Q: The target is the UPF0346 protein SaurJH9_1481 from Staphylococcus aureus: MKNYSFYQFVMTVRGRHDDKGRLAEEIFDDLAFPKHDDDFNILSDYIETHGDFTLPMSVFDDLYEEYTEWLKF

The starting antibody Fv, with VH and VL each numbered sequentially, is: VH: QVQLVQSGAEVKKPGASVKVSCKGSGYTFTKSLIHWVRQAPGQRLEWIGEIYAKDGRTRYNQKFKGRVTLTVDISASTAYMELSSLRSEDTAVYYCARIESKIQVIHIWGQGTLVTVSS VL: DVVMTQSPLSLPVTPGEPASISCRSSQSLVLNEDLIFLNWYLQKPGQSPQLLIYGASNRASGVPDRFSGSGSGTDFTLKISRVEAEDVGVYYCMQDFYEVYTFGQGTKVEIK

In silico complex, binder last:
């Protein structure tokens, strides 16, 4: 069982050649991203209210689901 | 050149408060994450907290939560750390520092502000 | 909080000789093989800390290549291949992996 933040998971997603990889780069480029918050609603609200993110929220939703599965292993 | 310039040394009595300023230059202040770190005489460096300049969002070391308040004044490109209910063990040099965006690590440090708490 | 433990705490050196500083963390600082959250700082006399090494082994911009970092898991090492007079000061390891960032006690390097 992993006990890592969403941000830490995202660091392992950087470099992928898809929308998840692109969102991961946008998250990394954002110095203020909540690196130690795991709550879906907090992270969703953050991405929706900060104008530097260009990917659809569905990409975040899919990435967060992958994160929750990643924590199981 | 990126710089962080802090306010001057302070002498305070126990129970008082101190507010240290940290003025940034050479970068876009609103896109900065400012950390605060202190060093008591002969002790290791100790992380206090962080503040994001654009929206004022903060994160604190629980050791200081309730006594420390981090704020920013965007128009002055200045971050502030206020520590209340001062005790003699709060005597330390207080630093502000910022993250280097390319590596996401604390890199640029202010010159430090000595705060002395004595009766 | 993650405890960072350095050894030695005092390191007198002769210029031109190598120096080695150990840092151990109470918990792993490794997310995966490529992502390690251990940094080294130098605080020269009368100065604020300056970044030397990040991610265990990467030299910060402008840091001479006589400085090198290595390690993984909980055990890390900073090496200076040939100590110079301007290298005197206190060296700190620091972790930025967990919620509360923590520093080692420091290793004072001085000319004997």
């Amino acid at each position: 069982m992993k006990n890592y933040s969403f941000y830490q998971f995202v660091m392992t997603v950087r470099g992928r050649h898809d929308d998840k990889g692109r969102l991961a780069e946008e998250i990394f480029d954002d110095l203020a991203f909540p690196k130690h918050d795991d709550d879906f609603n907090i992270l969703s609200d953050y991405i929706e209210t900060h104008g530097d993110f260009t990917l659809p929220m569905s990409v975040f939703d899919d990435l967060y689901e992958e994160y929750t599965e990643w924590l199981k292993f | 050149q990126v710089q962080l310039v802090q306010s001057g040394a302070e002498v305070k009595k126990p129970g008082a408060s101190v507010k240290v300023s940290c003025k940034g230059s050479g970068y876009t202040f609103t896109k900065s994450l400012i950390h605060w770190v202190r060093q008591a005489p002969g002790q290791r460096l100790e992380w206090i907290g962080e503040i994001y300049a654009k929206d004022g969002r903060t994160r604190y070391n629980q050791k200081f939560k309730g006594r420390v308040t981090l704020t920013v004044d965007i128009s002055a490109s200045t971050a502030y750390m206020e520590l209340s209910s001062l005790r003699s063990e709060d005597t330390a040099v207080y630093y502000c520092a910022r993250i280097e965006s390319k590596i996401q690590v604390i890199h640029i440090w202010g010159q430090g502000t000595l705060v002395t708490v004595s009766s | 909080d993650v405890v960072m433990t350095q050894s030695p705490l005092s390191l007198p050196v002769t210029p031109g000789e190598p120096a080695s500083i150990s840092c151990r963390s109470s918990q792993s600082l490794v997310l995966n093989e490529d992502l390690i959250f251990l940094n080294w700082y130098l605080q020269k006399p009368g100065q604020s800390p300056q970044l030397l090494i990040y991610g265990a082994s990467n030299r910060a911009s402008g840091v001479p290549d006589r400085f090198s970092g290595s390690g993984s898991g909980t055990d890390f090492t900073l090496k200076i291949s040939r100590v110079e007079a301007e290298d005197v000061g206190v060296y700190y390891c620091m972790q930025d992996f967990y919620e509360v960032y923590t520093f080692g006690q420091g290793t004072k390097v001085e000319i004997k």

A: Every structure and effect described here comes from a computational prediction, not a measurement.

Q: Is the mutant with F to S at position 97 of VL likely to gain or lose affinity?

A: It probably loses affinity, though the prediction leaves some doubt. VL F97 rests against target Y4 and Q8, with a backbone hydrogen bond to Q8. Serine keeps that bond and adds another to Q8, and the VL V30 backbone bonds to target Y4. These gains seem not to replace the ring's packing, and the starting design remains the current lead.

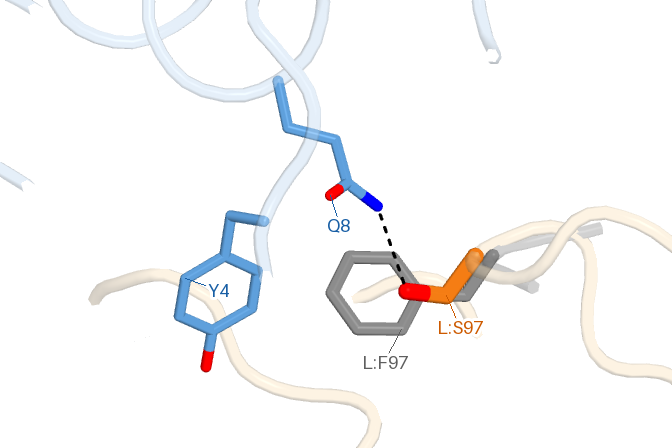
VL F to S at position 97, with the old side chain in gray, the new one in orange, and target Y4 and Q8 in blue. Each close-up shows one of several predicted models, with close polar atoms joined by dashes; the text follows the consensus of the predictions, so the two can differ.

Q: Is R to A at position 59 of VH expected to enhance or reduce affinity?

A: It is expected to reduce it. The long arginine lies against target H36, whereas alanine makes no lasting contact. VL Y101 now meets H36, and VH R57 and Q104 gain contacts too, but apparently without making up the loss. Arginine stays.

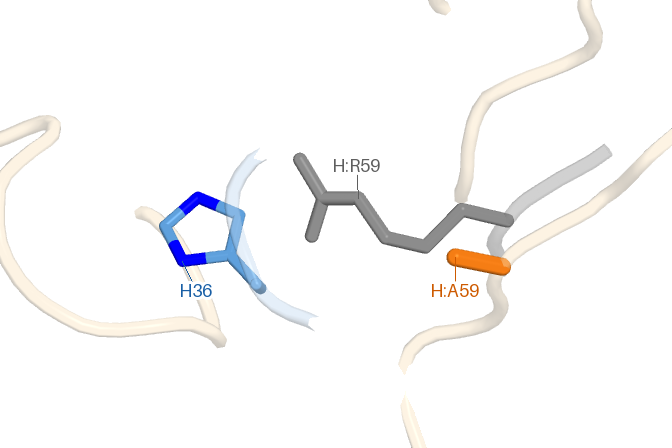
VH R to A at position 59, with target H36.

Q: Does the mutant with I to L at position 99 of VH bind less well than the current lead?

A: No, it is predicted to bind about as well. Both side chains sit against target L31, and they match in size and hydrophobic character, which may explain the tolerance. The current lead keeps isoleucine.

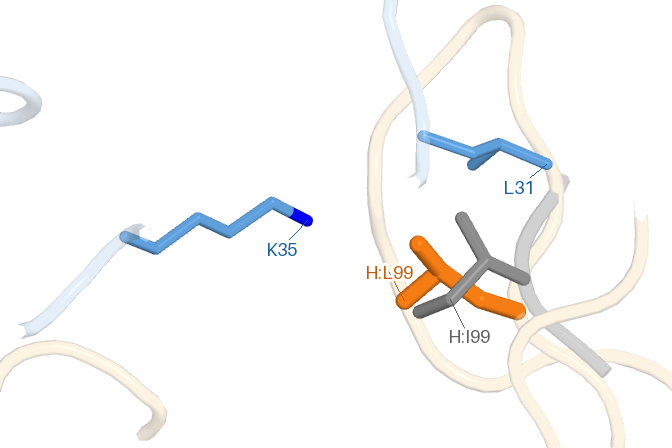
VH I to L at position 99, with target L31 and K35.

Q: What consequence does L to W at position 33 of VH have for binding?

A: Essentially none is predicted. Leucine only grazes target L31 and K35, while tryptophan presses against L31 and hydrogen-bonds to its backbone. VH Y52, R59 and Q104 also gain interactions. The contacts don't explain why this brings no benefit, and the substitution is not kept.

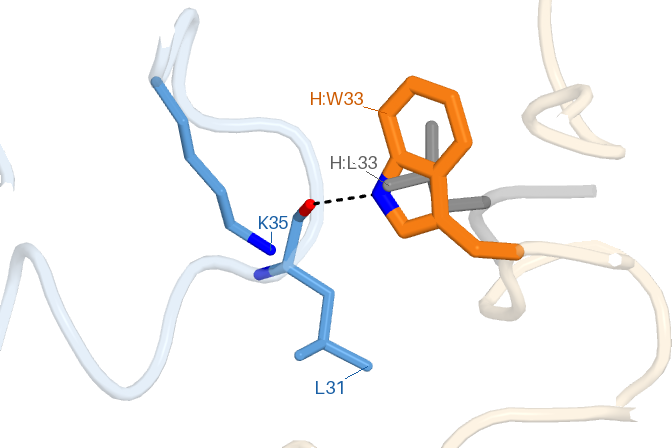
VH L to W at position 33, with target L31 and K35.

Q: Does Y to S at position 52 of VH damage binding?

A: It doesn't; predicted binding improves. Tyrosine covers target A32, which serine hardly reaches. VH L33 and K54 now settle against A32 instead, and K54 forms a salt bridge with target D30, although VH R57 loses its bond to the A32 backbone. Removing the bulky ring plausibly lets its neighbours approach. This mutant becomes the current lead.

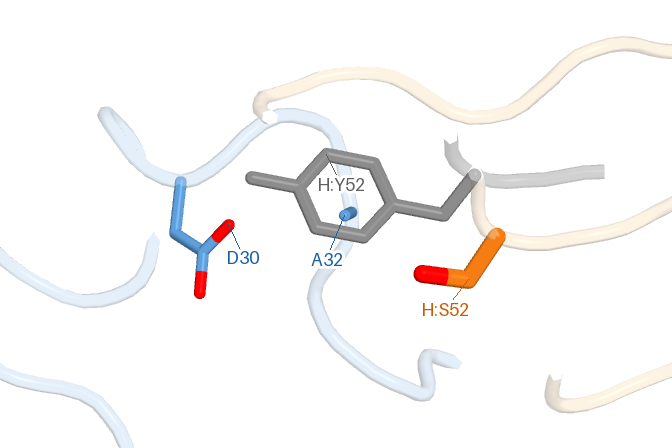
VH Y to S at position 52, with target D30 and A32.

Q: Suppose Y to D is introduced at position 101 of VL. What happens to binding?

A: Modelled binding stays put. In the current lead, the tyrosine hydrogen-bonds to target H36, while aspartate has no consistent contact. VH R59 gains a bond to H36 and VL Y98 meets target K2, perhaps offsetting that loss and some lost packing at target A32 and T12. Tyrosine is retained.

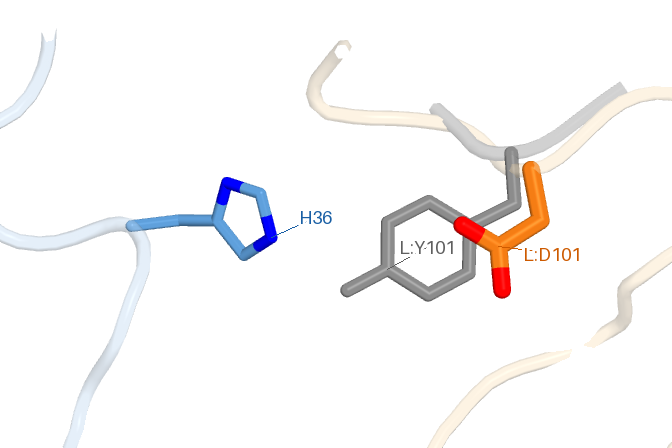
VL Y to D at position 101, with target H36.

Q: Is the mutant with Y to H at position 101 of VL likely to gain or lose affinity?

A: Likely neither; predicted affinity holds. Histidine only brushes target H36, and VH L33 slips off target A32. Since both aspartate and histidine give up the tyrosine's hydrogen bond at no evident cost, that bond appears dispensable. The current lead is unchanged.

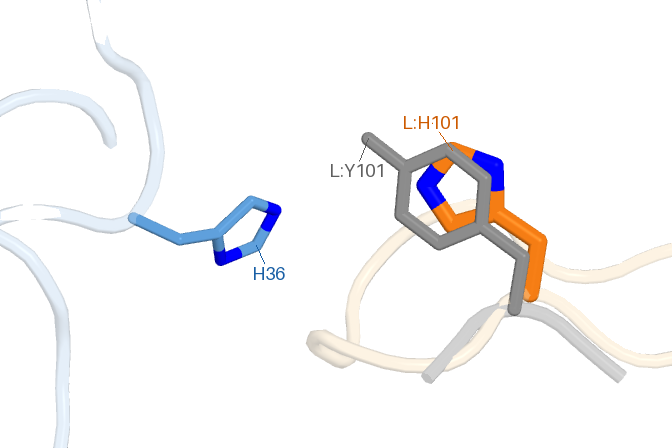
VL Y to H at position 101, with target H36.

Q: Is Q to L at position 104 of VH expected to enhance or reduce affinity?

A: It is expected to reduce it. Glutamine lies against target F28 and hydrogen-bonds to the F28 backbone and to target K35. Leucine preserves the packing, but its side chain cannot hydrogen-bond, which is a likely cause. Among other shifts, VH K54 loses its hold on target D30 and A32. The substitution is dropped.

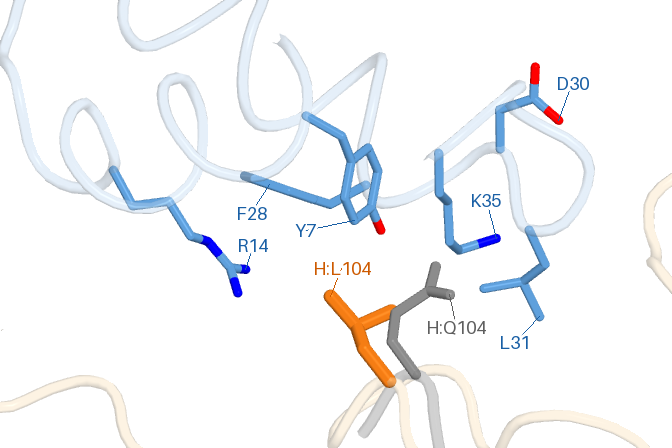
VH Q to L at position 104, with target residues including Y7, F28 and K35.

Q: Does the mutant with K to I at position 102 of VH bind less well than the current lead?

A: Yes, it is predicted to bind less well. Either residue only skims target F28, so direct contacts don't explain the decline. Elsewhere, VL L35 leaves target T12, while VH D55 and VL F37 gain contact with target H50 and M11, respectively. Lysine stays.

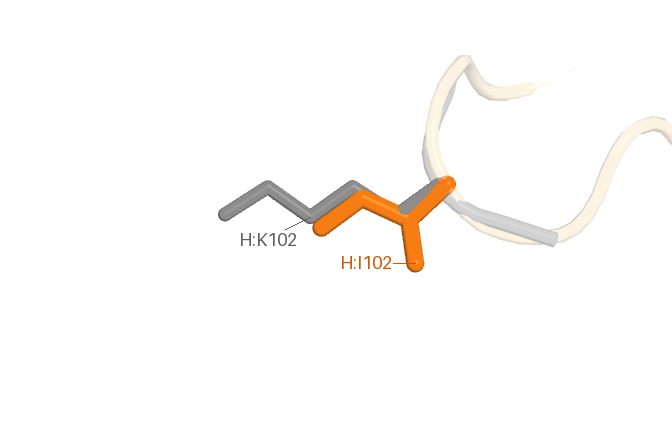
VH K to I at position 102, with no target residue near enough to be drawn.

Q: What consequence does D to Y at position 55 of VH have for binding?

A: Computed binding becomes weaker. Aspartate hydrogen-bonds to target H50, and tyrosine does so too while also leaning against it. However, VH K54 loses its salt bridge with target D30, and both VH K54 and L33 come away from target A32. The added bulk or missing charge may unsettle this loop. Aspartate is retained.

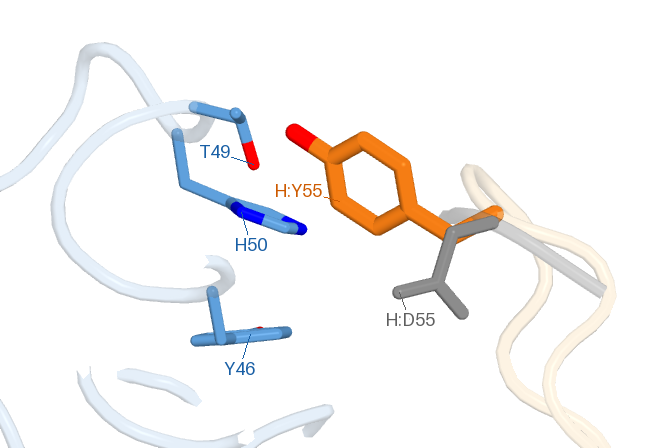
VH D to Y at position 55, with target Y46, T49 and H50.

Q: Does Q to N at position 104 of VH damage binding?

A: It doesn't; predicted binding improves slightly. Asparagine keeps glutamine's packing against target F28 and its hydrogen bonds to the F28 backbone and target K35, and it adds a bond to target Y7. The shorter amide seems to fit these polar partners a little better. This mutant is now the current lead.

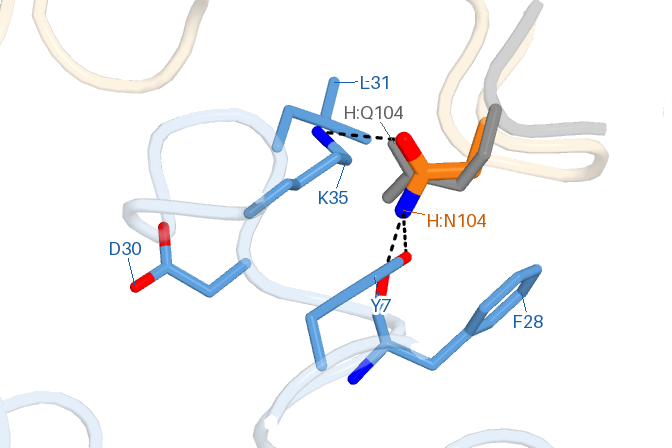
VH Q to N at position 104, with target residues including Y7, F28 and K35.

Q: What happens to binding with Y to F at position 98 of VL?

A: It is predicted to stay put. Both rings make only glancing contact with target H36, so the hydroxyl appears to contribute little. VH I99 loses its packing against target L31 without an evident penalty. The substitution is not carried forward.

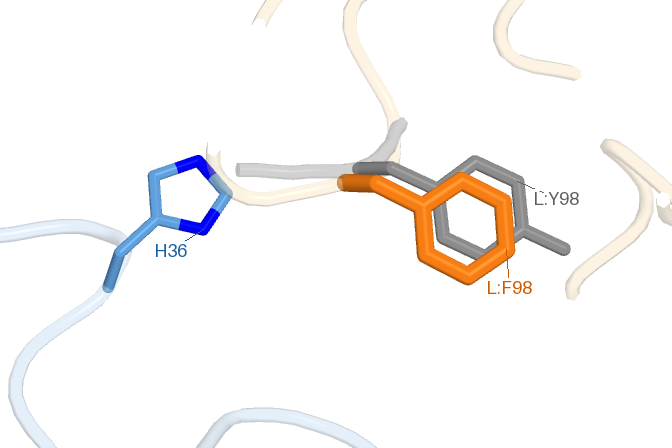
VL Y to F at position 98, with target H36.

Q: Is the mutant with I to V at position 99 of VH likely to gain or lose affinity?

A: It is predicted to gain a little. Isoleucine sits against target L31, whereas the smaller valine scarcely reaches it, and VH N104 takes up contact with that residue. Given that the equally large leucine changes little, the benefit may come from making room. This mutant becomes the current lead.

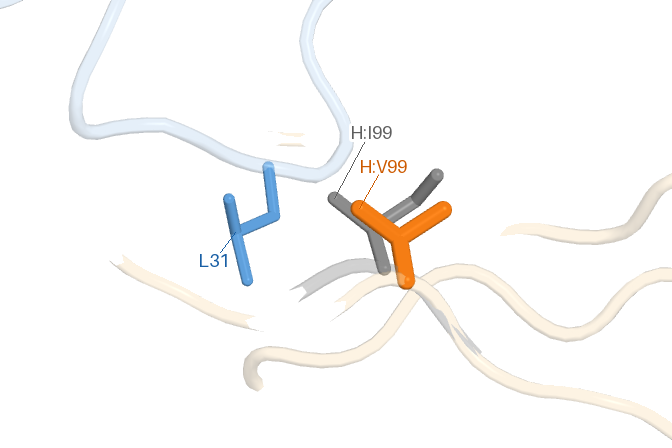
VH I to V at position 99, with target L31.

Q: Is D to N at position 55 of VH expected to enhance or reduce affinity?

A: It is expected to reduce it. Asparagine loses aspartate's hydrogen bond to target H50 and only brushes target A32 and Y46. Among other shifts, VH K54 bonds to H50 instead, and VH N104 leaves target L31. Tyrosine and asparagine both remove the negative charge and both fare worse, suggesting that the charge matters. Aspartate stays.

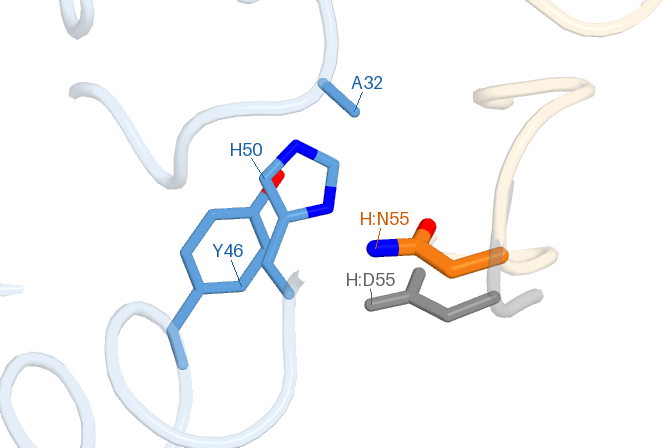
VH D to N at position 55, with target A32, Y46 and H50.

Q: Does the mutant with N to L at position 104 of VH bind less well than the current lead?

A: Yes, far less well in the prediction. Leucine still meets target F28 but gives up the hydrogen bonds to target Y7, K35 and the F28 backbone, along with contact with target L31. VH K54 also loses a salt bridge that the current lead makes with target D52. New backbone bonds from VH K31 to target L31 and A32 apparently cannot compensate. This again points to a need for an amide, and asparagine stays.

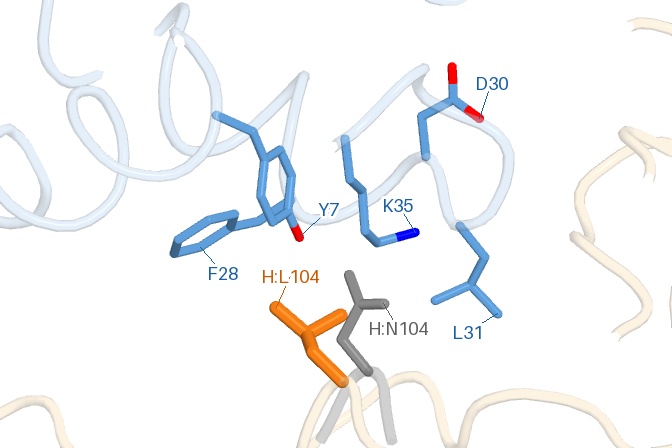
VH N to L at position 104, with target Y7, F28, D30, L31 and K35.

Q: What consequence does R to Y at position 57 of VH have for binding?

A: Predicted binding becomes much weaker. Arginine lightly touches target P34, I42 and Y46, and tyrosine grazes only P34. VH N104 also loses its bond to target K35, while VH L33 and S52 gain packing. These changes hardly explain so large a drop, though losing the positive charge near an acidic target may contribute. Arginine is retained.

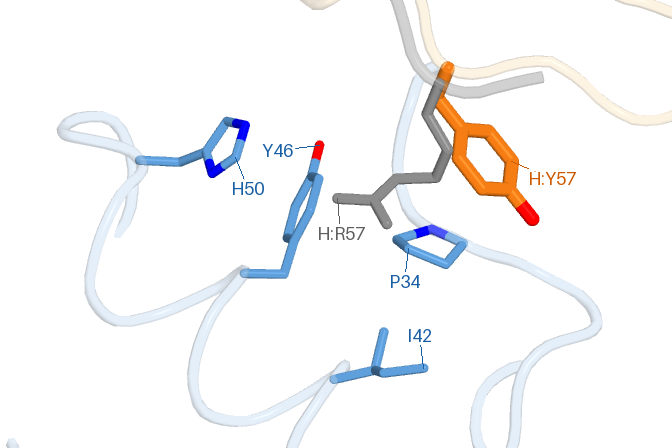
VH R to Y at position 57, with target P34, I42, Y46 and H50.

Q: Does S to Y at position 52 of VH damage binding?

A: It does; modelled binding suffers. Serine is only just in reach of target A32, while the restored tyrosine lies against both A32 and target L31. Yet VH K54 loses its contact with target H50 and its salt bridge with target D52, and VH R59 leaves target H36. Once more, the ring seems to gain contacts at its neighbours' expense. Serine stays.

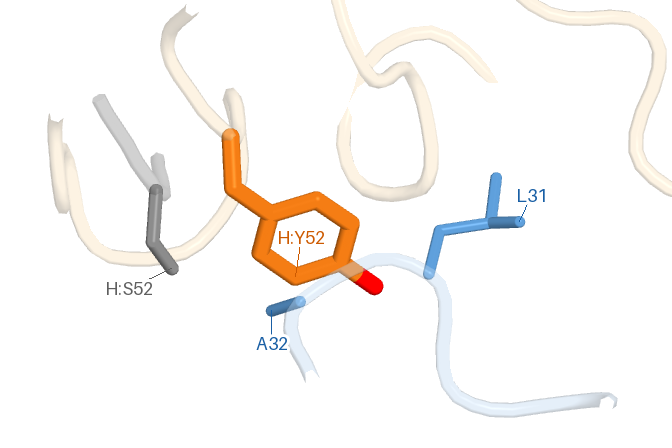
VH S to Y at position 52, with target L31 and A32.

Q: Suppose R to M is introduced at position 98 of VH. What happens to binding?

A: It is expected to stay about the same. Arginine has only a marginal contact with target L31, and methionine has none that persists, so there seems to be little to lose at the interface. The current lead is unchanged.

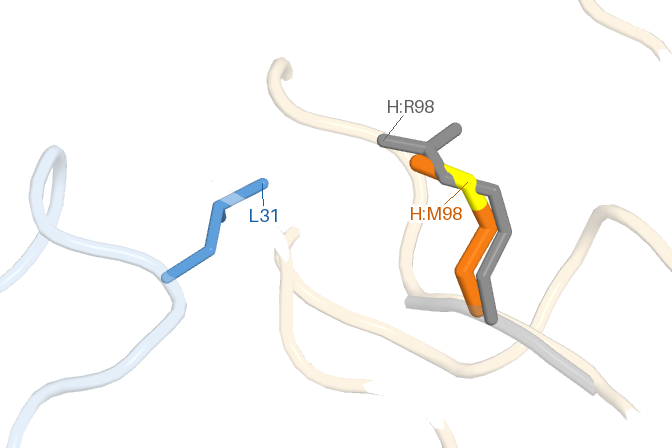
VH R to M at position 98, with target L31.

Q: Is the mutant with L to F at position 31 of VL likely to gain or lose affinity?

A: It is predicted to lose a great deal. Leucine nestles among target Y4, Q8, T12 and W70. Phenylalanine touches all of these plus target F9, and VH K54 and R57 gain polar interactions, so the contacts alone don't explain the loss. The larger, rigid ring may fit poorly and shift how the antibody sits. Leucine stays.

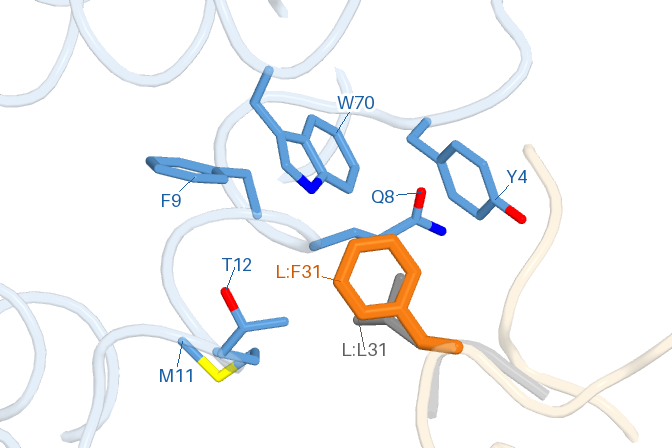
VL L to F at position 31, with target Y4, Q8, F9, M11, T12 and W70.

Q: Which design comes out best overall?

A: It is the one with three VH substitutions: Y to S at position 52, I to V at position 99 and Q to N at position 104. It is predicted to bind far better than the starting design, with moderate confidence in the modelled interface. Its sequence is: VH: QVQLVQSGAEVKKPGASVKVSCKGSGYTFTKSLIHWVRQAPGQRLEWIGEISAKDGRTRYNQKFKGRVTLTVDISASTAYMELSSLRSEDTAVYYCARVESKINVIHIWGQGTLVTVSS VL: DVVMTQSPLSLPVTPGEPASISCRSSQSLVLNEDLIFLNWYLQKPGQSPQLLIYGASNRASGVPDRFSGSGSGTDFTLKISRVEAEDVGVYYCMQDFYEVYTFGQGTKVEIK

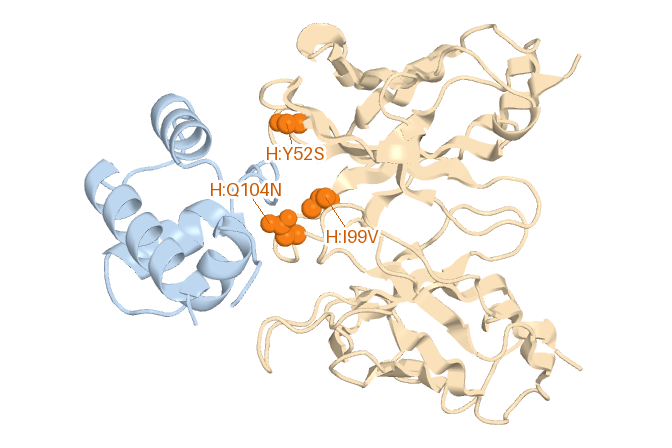
The whole final complex, with the target in pale blue, the binder in pale orange, and the side chains that differ from the start as orange spheres.

Q: What does this target want from a binder?

A: In CDR-H3, the predictions favor an amide at VH 104, preferably asparagine, to hydrogen-bond with target Y7, K35 and the F28 backbone. VH S101 lies against target L31, and valine is slightly preferred nearby at VH 99.

In CDR-H2, they favor a small residue at VH 52 among charged neighbours. VH K54 pairs with target D30 and D52 and joins VH L33 against target A32. VH D55 bonds to target H50, and VH R59 flanks target H36, as does VL E99. Arginine is strongly preferred over tyrosine at VH 57 despite its light contacts.

In VL, they favor hydrophobic side chains against the patch around target Y4, Q8 and T12: leucine at VL 31 and probably phenylalanine at VL 97, with VL L35 alongside on target M11 and T12.

They argue against aromatic rings at VH 52, 55 and 57 or VL 31, leucine at VH 104, and the neutral replacements tried for VH D55, R59 and K102. Extra contacts alone are a poor guide here, since every predicted gain comes from a smaller side chain that leaves the binder with new interactions nearby.